# Shaping a nanobody against a nucleotidyltransferase domain

The target is a polymerase beta nucleotidyltransferase domain-containing protein from Bacillota, possibly just one domain of it. The site combines a helix face with a neighboring beta strand and nearby loops.

Target sequence: MDQVLMQIKEIAARYPLDKIILFGSRARGDYQETSDYDLAVFGEDISVGRKSQFALEVEEIRTLHKIDIIWVDDRVNEKLKANITREGVVIYESVRPKA

Starting nanobody (VHH, 126 residues): EVQLVESGGGLVQPGGSLRLSCAASGRISRILLMAWYRQAPGKGRELVAGIDVAGDTDYADSVKGRFTISRDNAKNTLYLQMNSLRPEDTAVYYCVAIRFSTGVDPPFPSGSSLYWGQGTLVTVSS

A model of the two together, with the target as the first chain:
């Protein structure tokens, strides 16, 4: 697992997230070393403040790559969700039971 | 690109009020979160308040009841109304926009999906 993804997982474990899916070129395997990371983040009822703090921590990872975050909730259209599911690789998943 | 321009900072006495504004321009159609952060001299940046496109807000405990975040969706402008200011509110205040990509969009250029303004100084001093 690359060092950027390892740090994303460590950060994610401190937040009430359900899972993170890597998608885009890095998930398809057609990326270059300079390619961005595209992350789809799943979780219900995450406060605006916690979303902001998660994004800030991810931005502070020491890397030259851009890390793009999509918060997947009811407002994200189903076509986008389907694309993420079809292309993506789960890189983080909470072990907590959902109620 | 997203560009953020803050205004409204200044010198104010304890107990006073200021209203900060942040105008967002550029490729703003995917900005889902906007926030105010602040950084006091010699300290790290801290979240002050955030707001999403649905209007849901969140505040740092230190400012609850004194500060109000709002946005004008038509103008893509973020506001922070700061009342009952205290000397410990002295800081550079930064506007932050968090932009998301869709799974079908082209890759972004080198850079960040988190955009910062240049900051506006608020000084609370008697």
């Amino acid at each position: 697992m690359d060092q950027v993804l390892m740090q994303i997982k460590e950060i994610a474990a401190r937040y009430p997230l359900d899972k993170i899916i890597l998608f885009g070129s890095r998930a398809r395997g057609d990326y270059q070393e300079t390619s961005d990371y595209d992350l789809a983040v799943f979780g219900e009822d995450i406060s605006v403040g916690r979303k902001s703090q998660f994004a800030l921590e991810v931005e502070e990872i020491r890397t030259l790559h851009k890390i793009d975050i999509i918060w997947v909730d009811d407002r994200v259209n189903e076509k986008l969700k389907a694309n993420i599911t079809r292309e993506g690789v789960v890189i983080y998943e909470s072990v907590r039971p959902k109620a | 690109e997203v560009q953020l321009v803050e205004s409204g900072g200044g010198l104010v006495q304890p107990g006073g009020s200021l209203r900060l504004s942040c105008a967002a321009s550029g490729r703003i159609s995917r900005i889902l979160l906007m926030a105010w952060y602040r950084q006091a001299p010699g300290k790290g940046r801290e979240l002050v308040a955030g707001i999403d496109v649905a209007g849901d807000t969140d505040y740092a405990d230190s400012v609850k009841g004194r500060f109000t975040i709002s946005r004008d969706n038509a103008k893509n402008t973020l506001y922070l109304q700061m009342n009952s200011l205290r000397p410990e509110d002295t800081a550079v205040y930064y506007c932050v926009a968090i932009r998301f990509s869709t799974g079908v969009d082209p890759p972004f250029p080198s850079g960040s999906s988190l955009y910062w303004g240049q900051g506006t100084l608020v000084t609370v001093s008697s």

Numbering runs sequentially along each chain, without an antibody scheme. Every structure and every effect on binding here is computed rather than measured. Each trial is compared with the reference, the best design so far.

## The CDR3 loop

Problem: What does serine in place of Thr102 do in the binder's CDR3?

Solution: It is predicted to be harmless, and the reference stays. Threonine has no steady target contact, and serine only grazes the target's Val76, Asn77 and Leu80, so the lost methyl group probably contributes little.

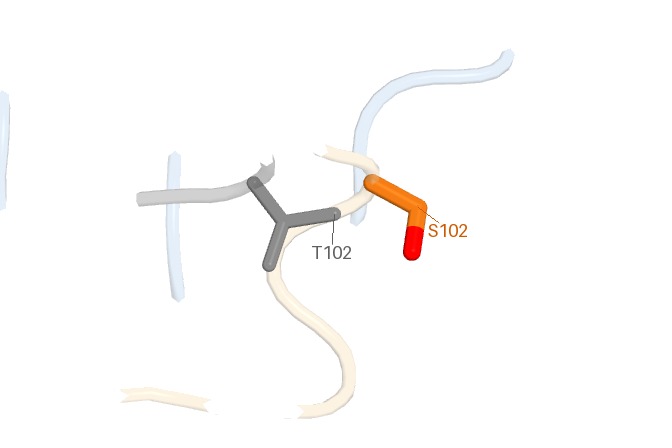
Serine (orange) in place of Thr102 (gray), with the old binder laid onto the new pose and no target residue (otherwise blue) near enough to draw. Each close-up shows one of several predicted models, with close polar atoms joined by dashes; the text goes by what most predictions agree on, which may be fewer bonds.

Problem: How does methionine in place of Leu114, later in CDR3, fare?

Solution: Predicted affinity is higher, and this becomes the reference. Both side chains rest on the target helix at Ala55, Leu56 and Glu59, where flexible methionine may fit more closely. Binder Tyr37 loses hydrogen bonds to target Ser52 and Gln53, while the framework gains packing against Ser52 and Leu56.

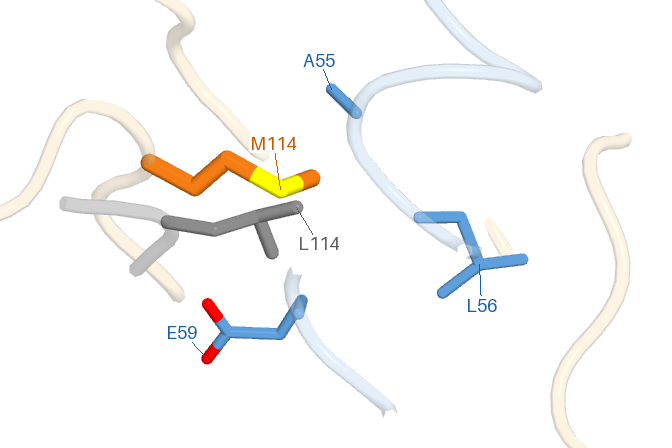
Methionine in place of Leu114, beside target Ala55, Leu56 and Glu59.

## The start of the helix and the neighboring strand

Problem: What follows from asparagine in place of Asp52 in CDR2?

Solution: It is predicted to be very damaging and is dropped. Aspartate lies against target Val48, whereas the variant cannot be placed reliably on the target. The side chains are similar in size, so charge or hydrogen bonding may matter, but the Val48 contact does not explain the loss.

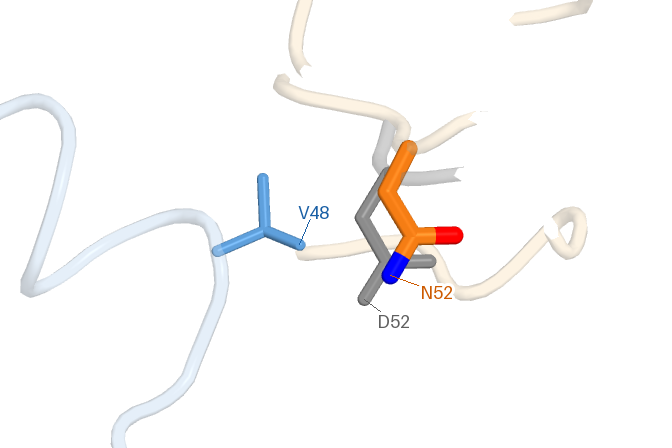
Asparagine in place of Asp52, beside target Val48.

Problem: What about glycine in place of Ser101 in CDR3?

Solution: It is predicted to be tolerated, leaving the reference unchanged. Serine rests on Ile70 of the target strand, while glycine only brushes Ile69 and Ile70. New packing of binder Phe100 on target Ile69, and binder Phe108 on target Leu80, may compensate.

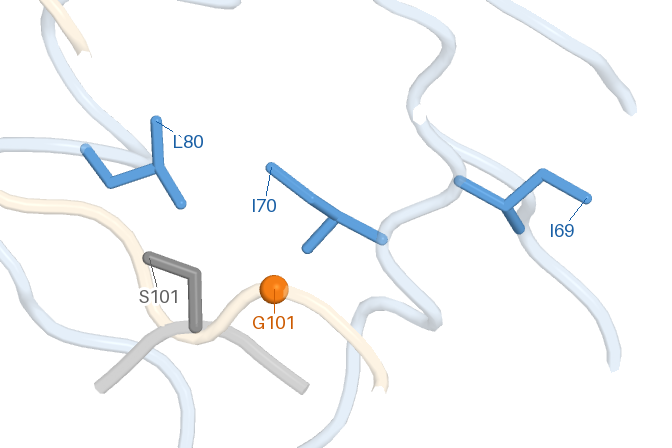
Glycine in place of Ser101, with target Ile69, Ile70 and Leu80.

Problem: Does isoleucine in place of Leu33 in CDR1 matter?

Solution: It is predicted to improve binding and is carried forward. Both isomers touch target Val48 and Lys51, and binder Arg45 loses contact with target Leu56. Branching nearer the backbone may suit this spot, though the contacts show no clear cause.

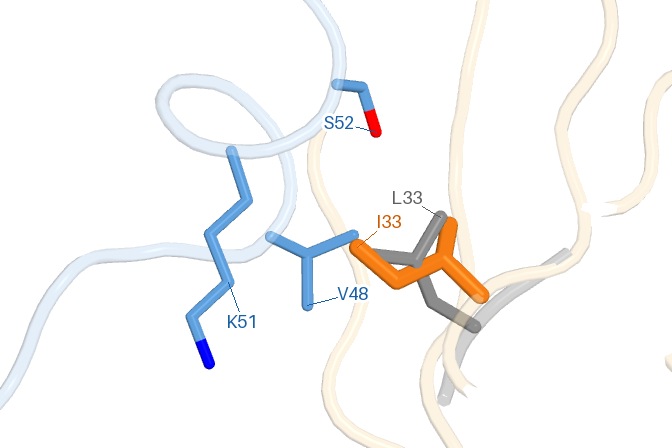
Isoleucine in place of Leu33, with target Val48, Lys51 and Ser52.

Problem: And threonine in place of Ser101, back in CDR3?

Solution: The predicted effect is neutral, so serine stays. Either residue leans on target Ile70, and the added methyl group finds no new partner. Binder Ile98 loses contact with target Ala55 at no evident net cost.

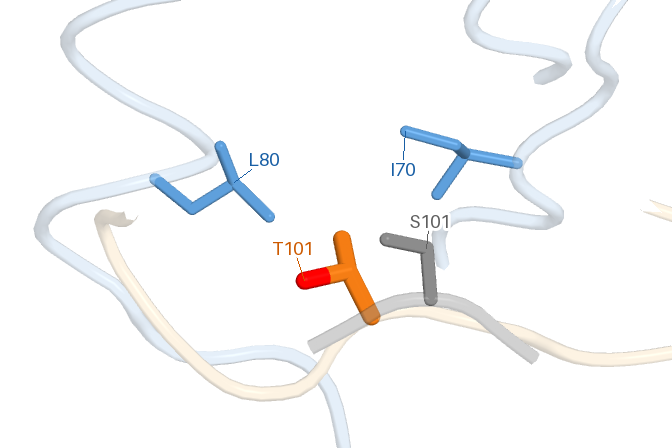
Threonine in place of Ser101, with target Ile70 and Leu80.

Problem: What happens with valine in place of Asp58 in CDR2, together with leucine in place of Met114 in CDR3?

Solution: The pair is predicted to impair binding severely and is discarded. Asp58 hydrogen-bonds to target Ser47 and the Gly49 backbone, Met114 covers the helix, and the variant has no dependable pose. Valine's side chain cannot form those bonds, a plausible cause since earlier designs accommodate Leu114, but it is not tested alone.

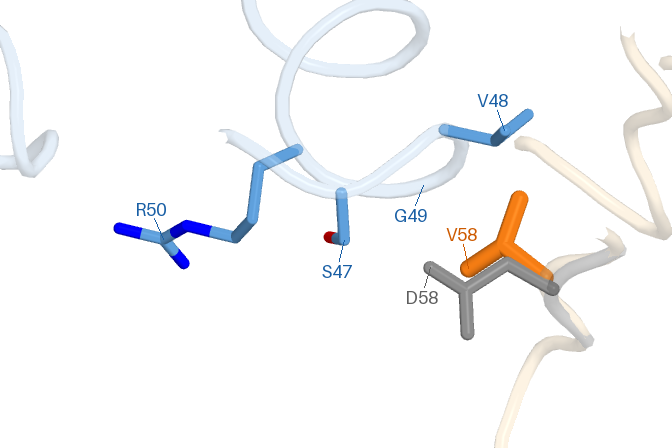
Valine in place of Asp58, laid onto the earlier design's pose, with target Ser47, Val48, Gly49 and Arg50.

Problem: What comes of aspartate in place of Leu32 in CDR1, with alanine in place of Ser101 in CDR3?

Solution: Together they are predicted to be advantageous, and both enter the reference. Neither residue at 32 holds a steady target contact here. Ala101 keeps serine's contact with target Ile70 and adds a backbone-to-backbone hydrogen bond with Ile69, as paired strands do. Binder Phe100 and Pro107 also gain contacts with target Ala55 and Asp68, respectively. Neither substitution can take sole credit.

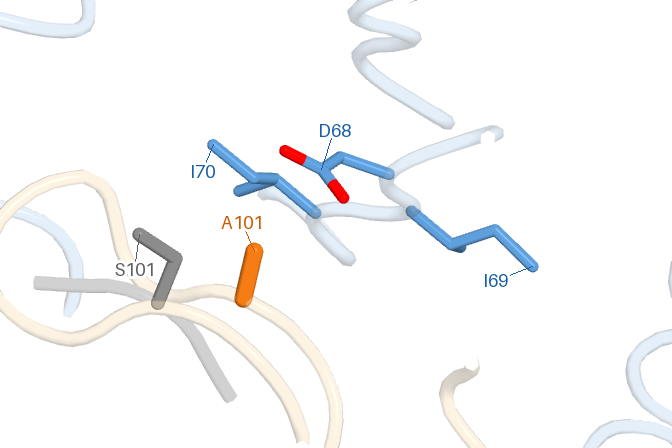
Alanine in place of Ser101, with target Asp68, Ile69 and Ile70.

## Where helix and strand meet

Problem: How does lysine in place of Phe100 in CDR3 fare?

Solution: Predicted affinity is lower, so phenylalanine stays. Its ring spans Lys51 and Ala55 on the target helix and Ile69 and Trp71 on the strand. Lysine gives up that packing and brings a positive charge near target Arg75, probably adding repulsion. The binder's backbone bond to Ile69 also disappears.

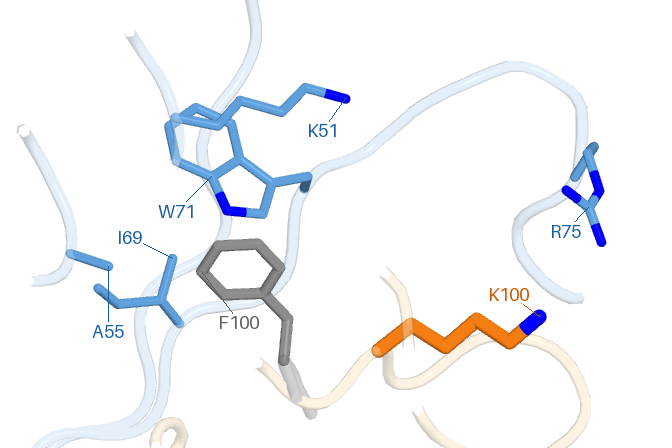
Lysine in place of Phe100, with target Lys51, Ala55, Ile69, Trp71 and Arg75.

Problem: What does phenylalanine in place of Ile33 do in CDR1?

Solution: It is predicted to be harmful and is not kept. Isoleucine touches target Val48, while the ring also reaches Gly49 and Ser52. The pose shifts, and although binder Tyr37 gains hydrogen bonds, binder Asp52 leaves Val48 and Asp58 loses its bond to target Ser47. The ring seems too bulky to preserve its neighbors' contacts.

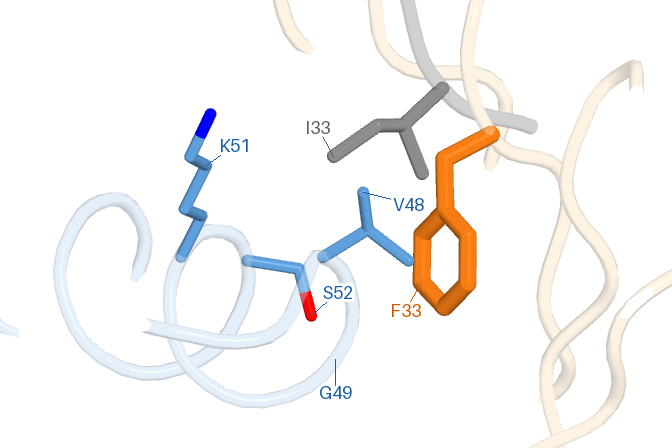
Phenylalanine in place of Ile33, with target Val48, Gly49, Lys51 and Ser52.

## The strand edge and the CDR2 rim

Problem: What about glutamate in place of Ala101 in CDR3?

Solution: It is predicted to be tolerated, without displacing the reference. The backbone bond to target Ile69 and the packing against Ile70 both persist. A new backbone bond from binder Thr102 to target Asn77 may offset lost contacts with target Ala55 and Asp68.

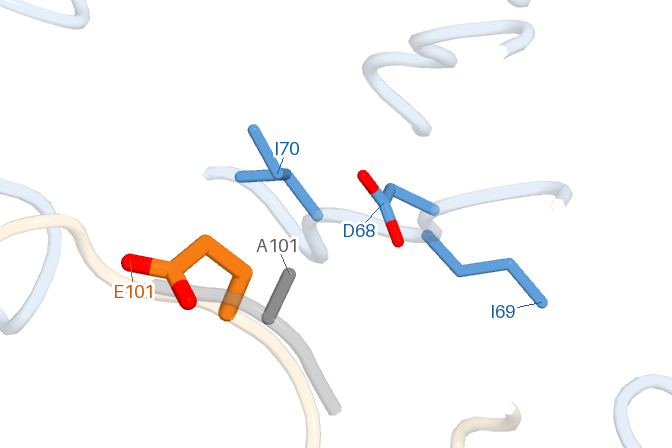
Glutamate in place of Ala101, with target Asp68, Ile69 and Ile70.

Problem: Does tyrosine in place of Asp56 in CDR2 matter?

Solution: Predicted affinity is about the same, and aspartate stays. Both residues merely skim target Val48, which suggests a position too peripheral for this change in size and charge to register.

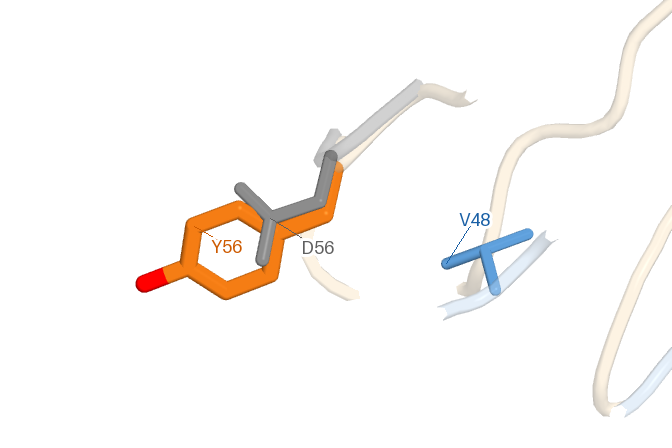
Tyrosine in place of Asp56, near target Val48.

Problem: What follows from glycine in place of Ala101 in CDR3?

Solution: It is predicted to be helpful and joins the reference. Glycine gives up packing against target Ile70 but retains the backbone bond to Ile69. Its flexibility may ease that pairing, which is not seen in the earlier, neutral glycine trial with a different CDR1. The contacts alone do not settle the cause.

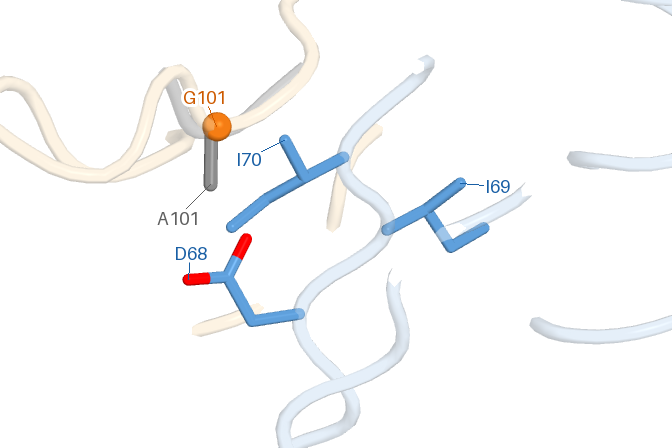
Glycine in place of Ala101, with target Asp68, Ile69 and Ile70.

## The surface around target Trp71

Problem: What happens with glutamate in place of Gly50 in CDR2, plus methionine in place of Phe100 in CDR3?

Solution: The combination is predicted to be highly damaging and is dropped. Gly50 lies just within reach of target Val48 and Phe100 bridges helix and strand, but the variant finds no convincing placement. A crowded charge, loss of the ring, or both could be responsible.

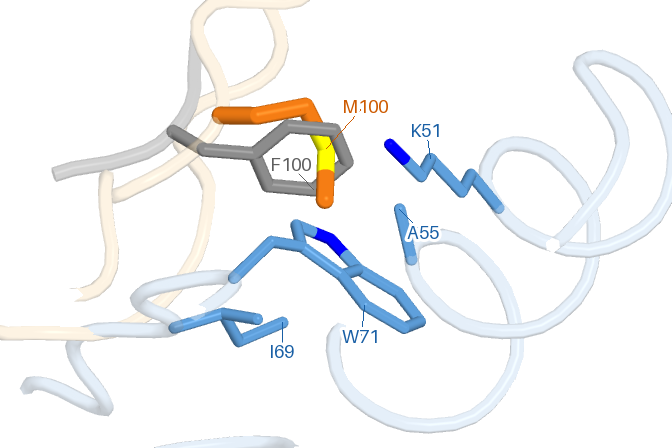
Methionine in place of Phe100, laid onto the earlier design's pose, with target Lys51, Ala55, Ile69 and Trp71.

Problem: What does leucine in place of Phe100 do?

Solution: It is predicted to impair binding, so the reference holds. Leucine still meets target Lys51 and Trp71 but misses Ala55 and Ile69, and binder Gly101 loses its backbone bond. Hydrophobicity without the ring's breadth appears insufficient.

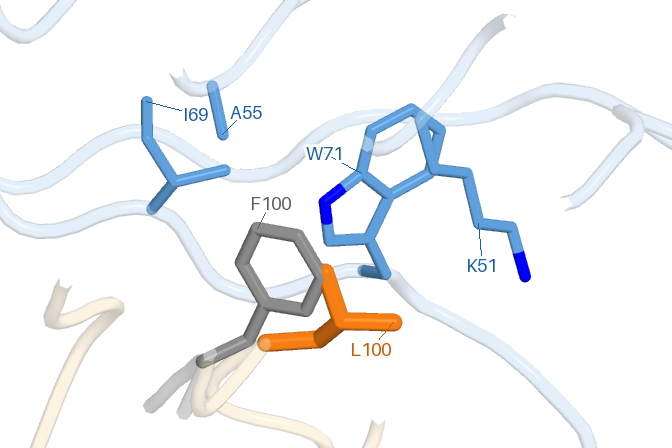
Leucine in place of Phe100, with target Lys51, Ala55, Ile69 and Trp71.

Problem: And threonine in place of Phe100?

Solution: It is predicted to be harmful and is set aside. Of the ring's target partners, threonine keeps only Trp71, adding a backbone hydrogen bond there. The pose shifts and binder Arg99 forms a salt bridge with target Asp68, but binder Gly101 and Ser112 lose their bonds to target Ile69 and Glu59. The new polar contacts apparently cannot replace what is lost.

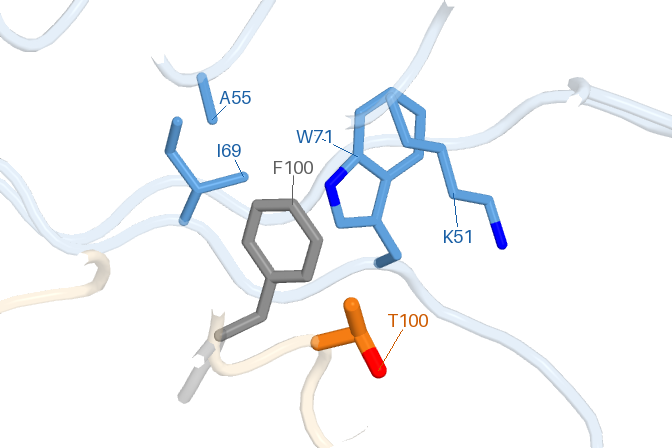
Threonine in place of Phe100, with target Lys51, Ala55, Ile69 and Trp71.

## The whole interface

The best design carries Asp32, Ile33, Gly101 and Met114, and its predicted affinity is far higher than that of the start. Its confidently modelled interface includes a salt bridge from binder Asp32 to target Arg75, a contact not steady in the trial that introduces Asp32.

Final sequence: EVQLVESGGGLVQPGGSLRLSCAASGRISRIDIMAWYRQAPGKGRELVAGIDVAGDTDYADSVKGRFTISRDNAKNTLYLQMNSLRPEDTAVYYCVAIRFGTGVDPPFPSGSSMYWGQGTLVTVSS

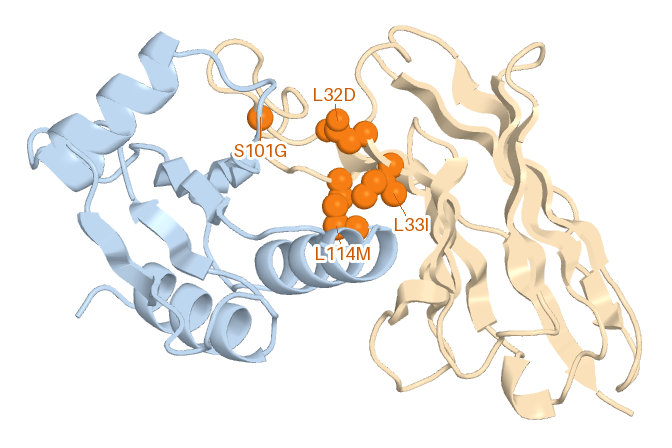
The final complex, with the target pale blue, the binder pale orange and side chains that differ from the start as orange spheres.

What does this target want from a binder? The predictions favor phenylalanine at binder position 100, spanning helix and strand, followed by a backbone that pairs with target Ile69. Position 101 accepts several side chains, with glycine preferred in the final setting.

At the start of the helix, they favor compact, branched Ile33 and retention of Asp52 and probably Asp58. Farther along, they favor flexible, hydrophobic Met114, which joins the binder's Tyr37, Arg45 and Trp116 around target Leu56.

Binder positions 56 and 102 appear indifferent to the substitutions tried. The predictions argue against a bulky ring at 33, asparagine at 52, and smaller or positively charged side chains at 100.